Mutating a nanobody against a UPF0147 family protein

The target was a UPF0147 family protein from Methanobrevibacter sp.

Target sequence: MSSQIDEVCEILDYIADNNTVPRNIREAAGDSSNLLKDEEQDQSIKISTVLGKLDEISNDPNIPVHARTLIWEVLSKLESI

Starting nanobody, numbered sequentially along the chain: QVQLVESGGGSVQAGGSLRLSCAASGVTYRILPMGWFRQAPGKQREFVAAIASTGGRGYYADSVKGRFTITRDNAKNTMYLQMDSLKPEDTAVYYCNAVILEPGRRIEEYWGQGTQVTVSS

Structure prediction before any mutation:
Amino acid sequence: MSSQIDEVCEILDYIADNNTVPRNIREAAGDSSNLLKDEEQDQSIKISTVLGKLDEISNDPNIPVHARTLIWEVLSKLESI
Amino acid sequence: QVQLVESGGGSVQAGGSLRLSCAASGVTYRILPMGWFRQAPGKQREFVAAIASTGGRGYYADSVKGRFTITRDNAKNTMYLQMDSLKPEDTAVYYCNAVILEPGRRIEEYWGQGTQVTVSS
């Protein structure tokens, strides 16, 4: 797993453990981190799946701004891979 | 110890411009997103702009789109906010914010002390 993927997973795990973030957002972040760590699936498929999920989440009006900026960071890093 | 220091605040007449800077020091690993927030007297702190560590597109609150531009220089660990067409309602203390990846897989959020922007009509 590249250092970019490692950093993305660190950010997603941080969101997933942050109790100030709504549960549905925490679960999506955790699921995305787990998917990216799954060595049984093709990496380009994992990345496109996570990009689609997180892009949908980034438009959710219930996300507090501090979580939204981290999701933007993840999207930017994944798109640059 | 990580510190974020804002500069460039001041007083300006409506229609004027200011450029804010936020310099980060004490960073041992990597700065992730950086952003600007502001708080006017008697109001809650509100989001102004953010920029990802990749340094590409900025993200903006609707109230400042088209007037403010966020950029960052990763070589200097410094972020900038160019504020044009300033209005009295932009009057606030502006705070720098950064999320930093620390050694040991730890992510921490840091805030600056704030810089005052005053826009007179």

All structures, and all verdicts on whether binding rose, fell or held, were computed rather than measured.

The first design changed the binder's arginine 30 to lysine, in CDR1, and did essentially nothing to predicted binding. Lysine kept arginine's packing and salt bridge with target Glu7, although it also sat near the like charge of target Lys77. Either positive side chain seemed adequate. The starting nanobody remained the reference, meaning the best design so far and the base for the next.

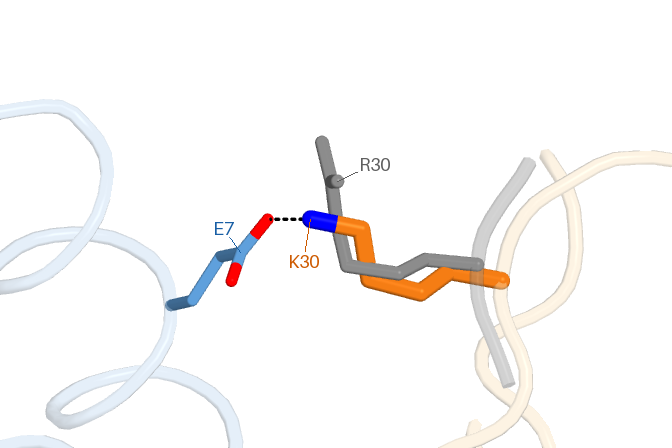
Arginine 30 to lysine beside target Glu7, with the old side chain in gray, the new one in orange and target residues in blue. Throughout, dashed lines are the polar contacts of just the one model drawn; only those that persist from model to model count as bonds in the text.

With tyrosine 29 to histidine and serine 53 to arginine, the binder was predicted to underperform the reference badly. No reliable bound structure emerged. Binder Tyr29 had only grazed target Glu7, whereas Ser53, in CDR2, had hydrogen bonded to target Glu73 through both backbone and side chain. A long arginine may not have fitted there despite its complementary charge, but the two mutations were not separated.

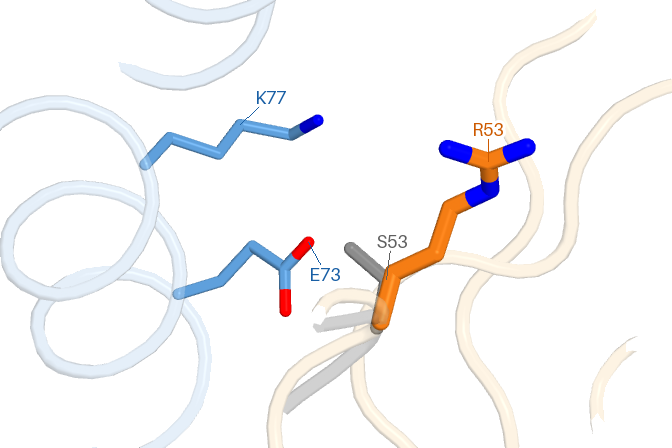
Serine 53 to arginine, with target Glu73 and Lys77.

Giving the binder tyrosine 59 to tryptophan and arginine 105 to lysine produced no real change in predicted binding. In CDR2, tryptophan lay against target Trp72 as tyrosine had. In CDR3, lysine preserved the packing and salt bridge with target Glu10. Both swaps conserved the existing chemistry, and neither was kept.

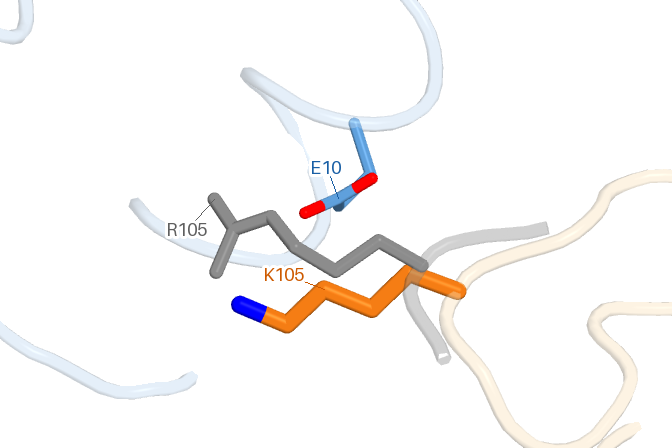
Arginine 105 to lysine, with target Glu10.

Leucine 32 to asparagine together with serine 53 to tyrosine sharply reduced predicted binding, and the binder could not be placed with confidence. Its Leu32, in CDR1, had rested against target Ile11 and Glu73. Asparagine offered less nonpolar surface for that job, while tyrosine put a bulky ring where a small serine had bonded to Glu73. Either could have been responsible.

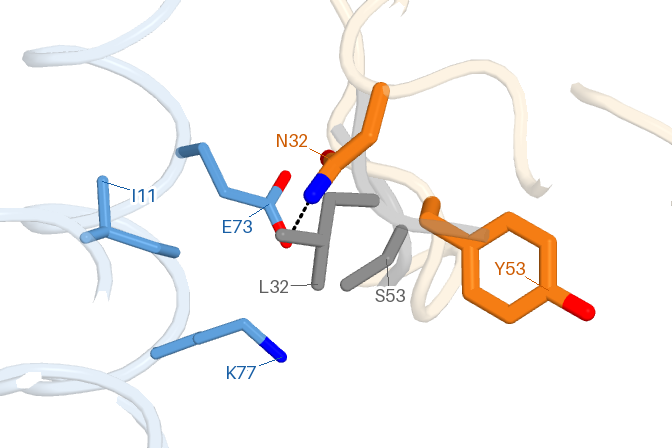
Leucine 32 to asparagine and serine 53 to tyrosine, with target Ile11, Glu73 and Lys77.

A design with isoleucine 107 to glutamine, in CDR3, fell below the reference in the predictions. Isoleucine had packed against target Glu10, Ile11 and Tyr14, and glutamine held only Tyr14. Nearby, binder Leu101 lost its packing on target Glu7 and binder Arg105 its packing on target Glu10, although binder Pro33 picked up target Thr69. The branched hydrophobic side chain probably helped seat this whole stretch of the loop.

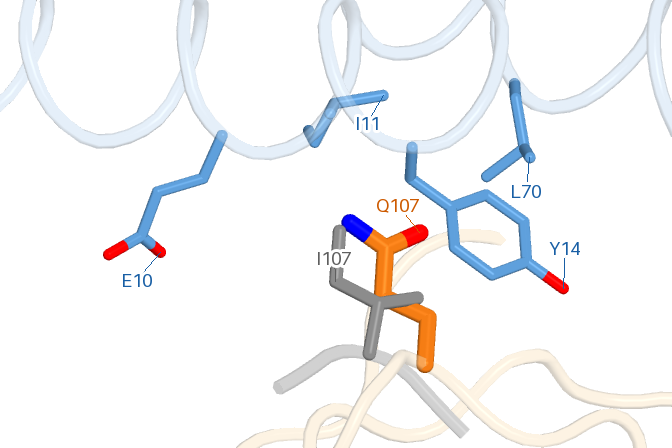
Isoleucine 107 to glutamine, with target Glu10, Ile11, Tyr14 and Leu70.

When the binder took on leucine 32 to phenylalanine and proline 33 to serine, the result was a large predicted loss, with no trustworthy model of the complex. These CDR1 neighbors had together covered target Ile11, Leu70 and Glu73, with the proline against the latter two. Phenylalanine stayed hydrophobic but was bulkier, and serine gave up proline's nonpolar ring and backbone rigidity. Fit or loop shape may have suffered.

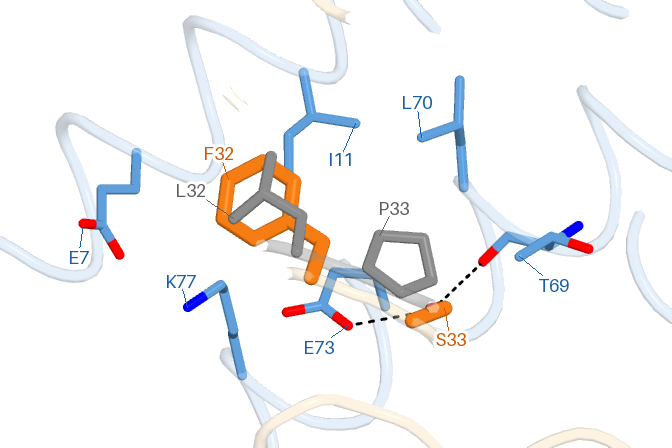
Leucine 32 to phenylalanine and proline 33 to serine, with target Ile11, Leu70 and Glu73 among the surrounding residues.

Combining leucine 32 to arginine with arginine 105 to tyrosine cut predicted binding heavily and left the binding position uncertain. The first mutation brought a charge to where leucine had met target Ile11, and the second removed the charge that had paired with target Glu10. Both were plausible costs, and their shares were unknown.

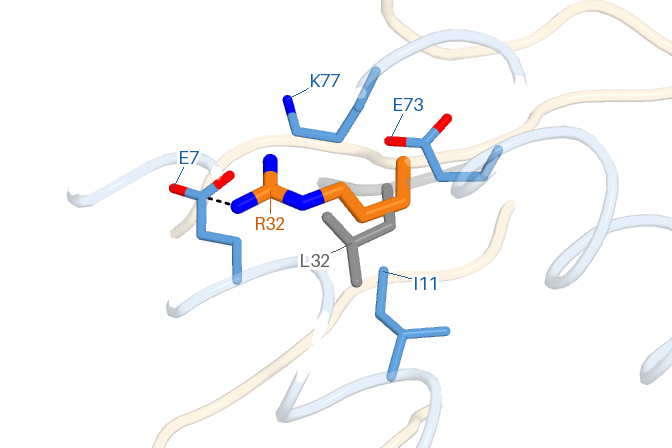
Leucine 32 to arginine, with target Glu7, Ile11, Glu73 and Lys77.

On its own, tyrosine 59 to glutamate was predicted to underperform the reference. Glutamate still touched target Trp72 and added a salt bridge to target Arg68, and binder Ala52 also gained packing on Trp72, so the contacts alone did not explain the drop. Since tryptophan had been tolerated here, my inference was that a broad aromatic face against Trp72 was worth more than the new charge pair.

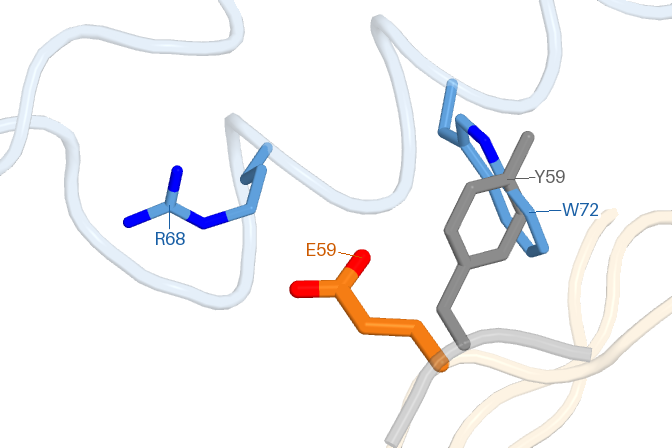
Tyrosine 59 to glutamate, with target Arg68 and Trp72.

Introducing tyrosine 29 to leucine and proline 33 to phenylalanine brought a steep loss of predicted binding, and no dependable bound arrangement was found. Binder Tyr29 had been marginal to the interface, so suspicion fell more on replacing the compact proline against target Leu70 and Glu73 with a large ring. Still, Tyr29 could have supported the loop's shape.

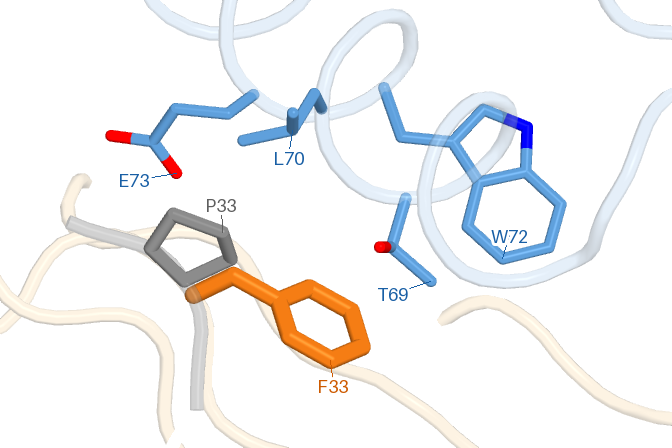
Proline 33 to phenylalanine, with target Thr69, Leu70, Trp72 and Glu73.

Threonine 54 to isoleucine, in CDR2, improved predicted binding. Threonine had packed against target Ser76 and hydrogen bonded to it. Isoleucine gave up that bond but kept the packing and extended it to target Lys77 and Ser80. Even polar residues offer carbon surface, notably along lysine's chain, and covering more of this helix apparently outweighed a hydrogen bond that water could replace. This design became the reference.

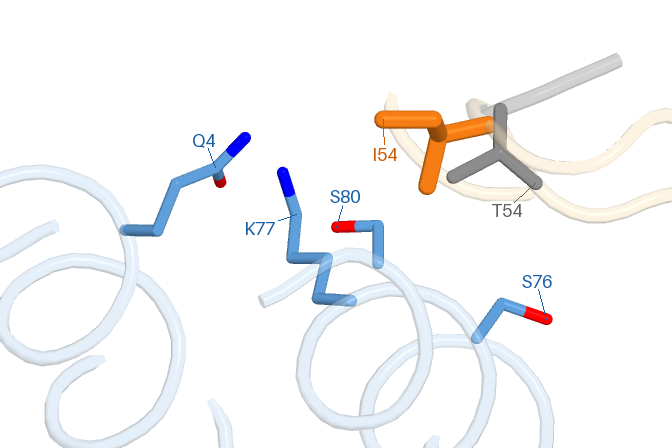
Threonine 54 to isoleucine, with target Ser76, Lys77 and Ser80.

Against that new reference, serine 53 to threonine was predicted to perform far worse. Threonine retained the backbone and side-chain hydrogen bonds to target Glu73, but the binder shifted on the target. Its Arg30 lost packing on target Glu7 and its Ile54 lost target Ser80, while its Pro33 gained target Thr69. The likely reading was that even an extra methyl group was too much here, which also fitted the earlier designs carrying arginine or tyrosine at this position.

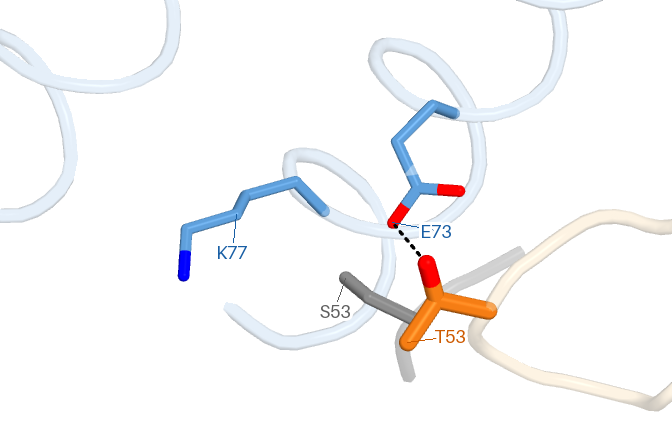
Serine 53 to threonine, with target Glu73 and Lys77.

Adding proline 33 to alanine and arginine 105 to lysine to the binder caused a large predicted loss, without a convincing bound structure. Lysine 105 had earlier kept the salt bridge to target Glu10 in a design that held level, which pointed toward the alanine, though the backgrounds differed. Alanine would offer target Leu70 and Glu73 less surface and leave the loop more flexible.

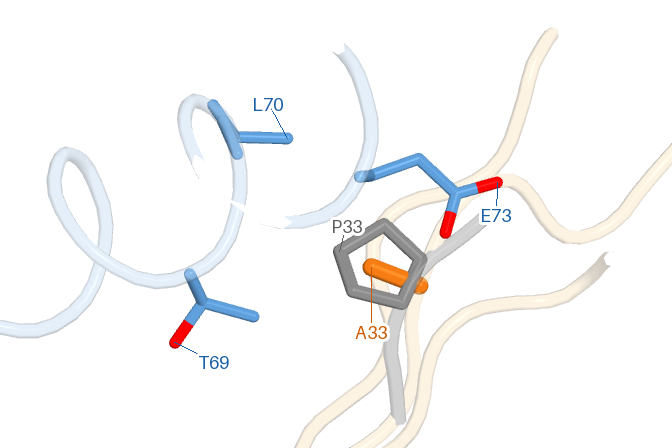
Proline 33 to alanine, with target Thr69, Leu70 and Glu73.

Valine 99 to histidine paired with proline 103 to arginine, both in CDR3, raised predicted binding. Valine had packed against target Leu70, and histidine kept that contact while its ring also reached target Tyr14. Neither proline nor arginine at 103 touched the target consistently. The wider packing was the visible explanation, but an effect of position 103 on loop shape or charge could not be excluded. Both mutations joined Ile54 in the reference.

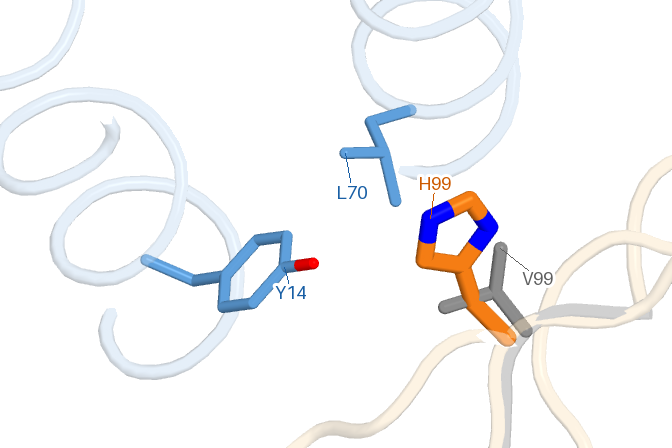
Valine 99 to histidine, with target Tyr14 and Leu70.

The design carrying serine 53 to asparagine and isoleucine 107 to lysine came out far below the reference in the predictions, and its placement on the target was unresolved. Asparagine enlarged the side chain bonded to target Glu73, and lysine put a charge where isoleucine had lain against target Ile11 and Tyr14. Each position had already proved sensitive alone, so both may have contributed.

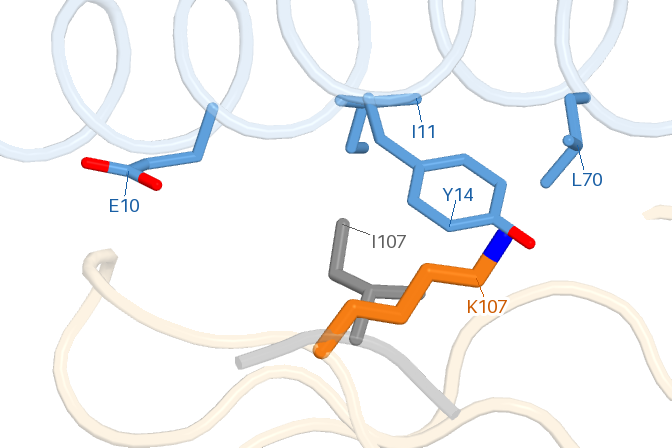
Isoleucine 107 to lysine, with target Glu10, Ile11, Tyr14 and Leu70.

With arginine 30 to proline and isoleucine 54 to serine, the binder suffered a major loss of predicted binding. Proline made no lasting target contact, so the salt bridge to target Glu7 disappeared. Serine hydrogen bonded to target Ser76 but lacked isoleucine's packing on Ser76, Lys77 and Ser80. Binder His99 also lost target Tyr14, while binder Pro33 gained target Thr69. Both mutations removed contacts, and neither could be assigned the whole loss.

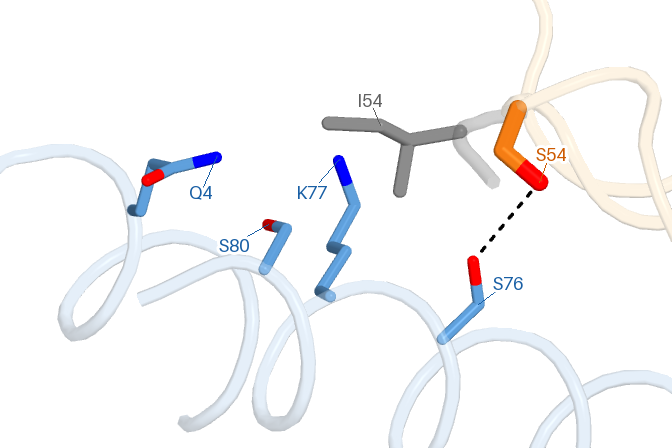
Isoleucine 54 to serine, with target Ser76, Lys77 and Ser80.

Leucine 32 to proline, by itself, greatly reduced predicted binding and yielded no credible complex. Proline probably could not reproduce leucine's reach to target Ile11 and Glu73, and it may have distorted the backbone beside binder Pro33. Unlike the paired designs, this one tied the loss to position 32 directly.

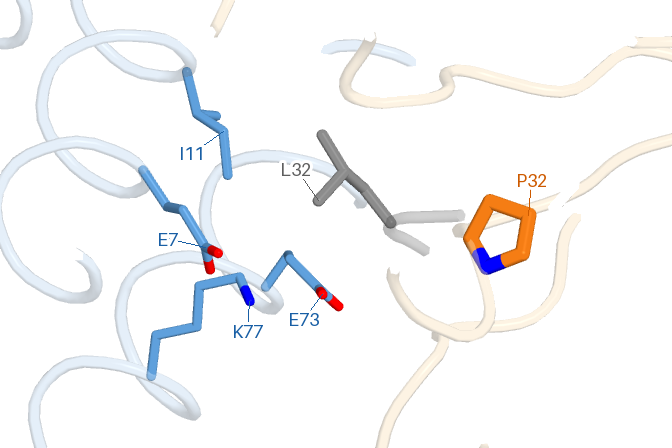
Leucine 32 to proline, with target Glu7, Ile11, Glu73 and Lys77.

Reverting isoleucine 54 to threonine left the binder short of the reference in the predictions. The hydrogen bond to target Ser76 returned, and the packing on target Lys77 and Ser80 went. The preference for isoleucine therefore held with the CDR3 mutations in place.

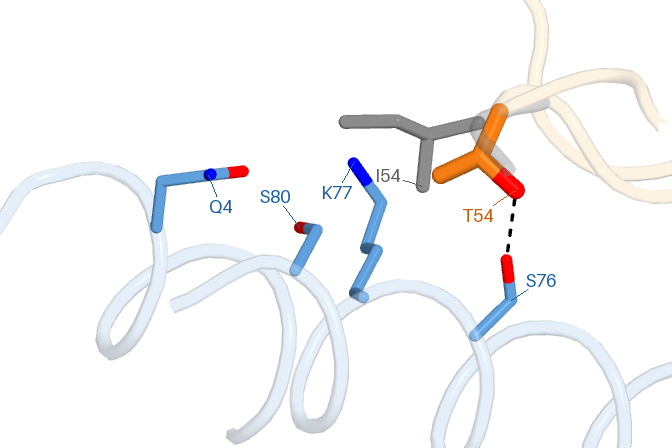
Isoleucine 54 to threonine, with target Ser76, Lys77 and Ser80.

Putting alanine 52 to glycine and histidine 99 to glutamate into the binder led to a large predicted loss. Alanine, in CDR2, had only brushed target Trp72, Glu73 and Ser76, and glycine brushed just the latter two. Glutamate kept target Leu70 but traded target Tyr14 for target His66, and binder Pro33 gained target Thr69. A negative charge may have suited the surface around Leu70 less than valine or histidine did, though glycine could also have loosened the backbone next to binder Ser53.

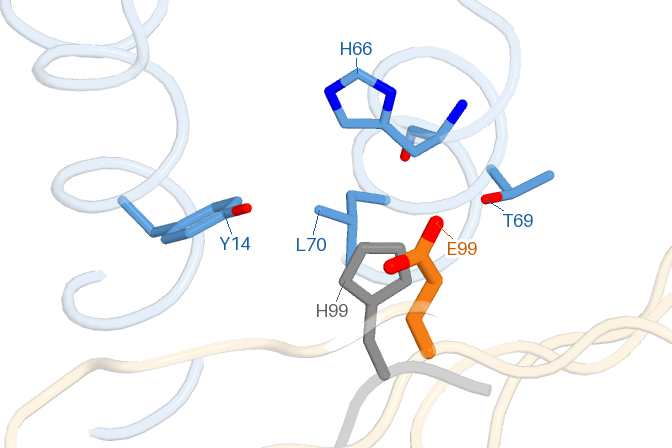
Histidine 99 to glutamate, with target Tyr14, His66, Thr69 and Leu70.

The best design overall carried threonine 54 to isoleucine, valine 99 to histidine and proline 103 to arginine. It was predicted to bind far better than the starting nanobody, with a confidently modelled interface.

Final sequence: QVQLVESGGGSVQAGGSLRLSCAASGVTYRILPMGWFRQAPGKQREFVAAIASIGGRGYYADSVKGRFTITRDNAKNTMYLQMDSLKPEDTAVYYCNAHILERGRRIEEYWGQGTQVTVSS

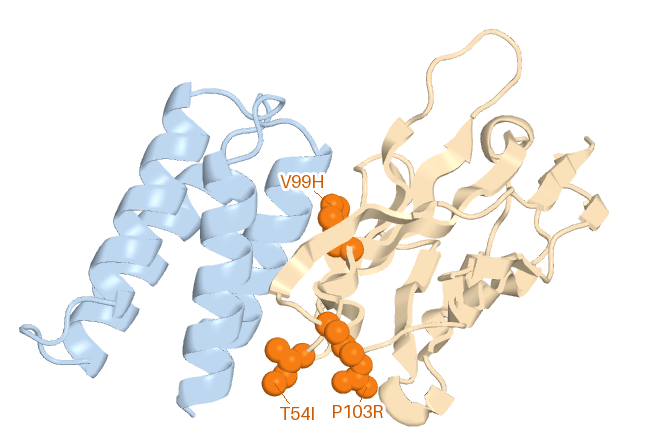
The final complex, with the target in pale blue, the binder in pale orange and the side chains that differ from the start as orange spheres.

The predictions favored a binder that covered the target's helices with closely fitted side chains. That meant leucine at binder position 32 and proline at 33 against target Ile11, Leu70 and Glu73, with a small serine at 53 hydrogen bonded to Glu73. They favored isoleucine at 54 along target Ser76, Lys77 and Ser80, an aromatic ring at 59 against target Trp72, and isoleucine at 107 against target Ile11 and Tyr14. Histidine at 99, spanning target Tyr14 and Leu70, was favored in company with arginine at 103. Positive charges at 30 and 105, arginine or lysine, suited target Glu7 and Glu10. Binder Phe37, Phe47, Ala50 and Leu101 completed the interface against target Val65, Trp72 and Glu7, but were never varied.

The predictions argued against enlarging position 53 even slightly, replacing Leu32 or Pro33, or putting polar or charged side chains at 107, although the evidence on Pro33 came only from paired mutations. They also argued against trading packing for a polar interaction, since neither a hydrogen bond from 54 nor a salt bridge from 59 made up for the side chain it replaced.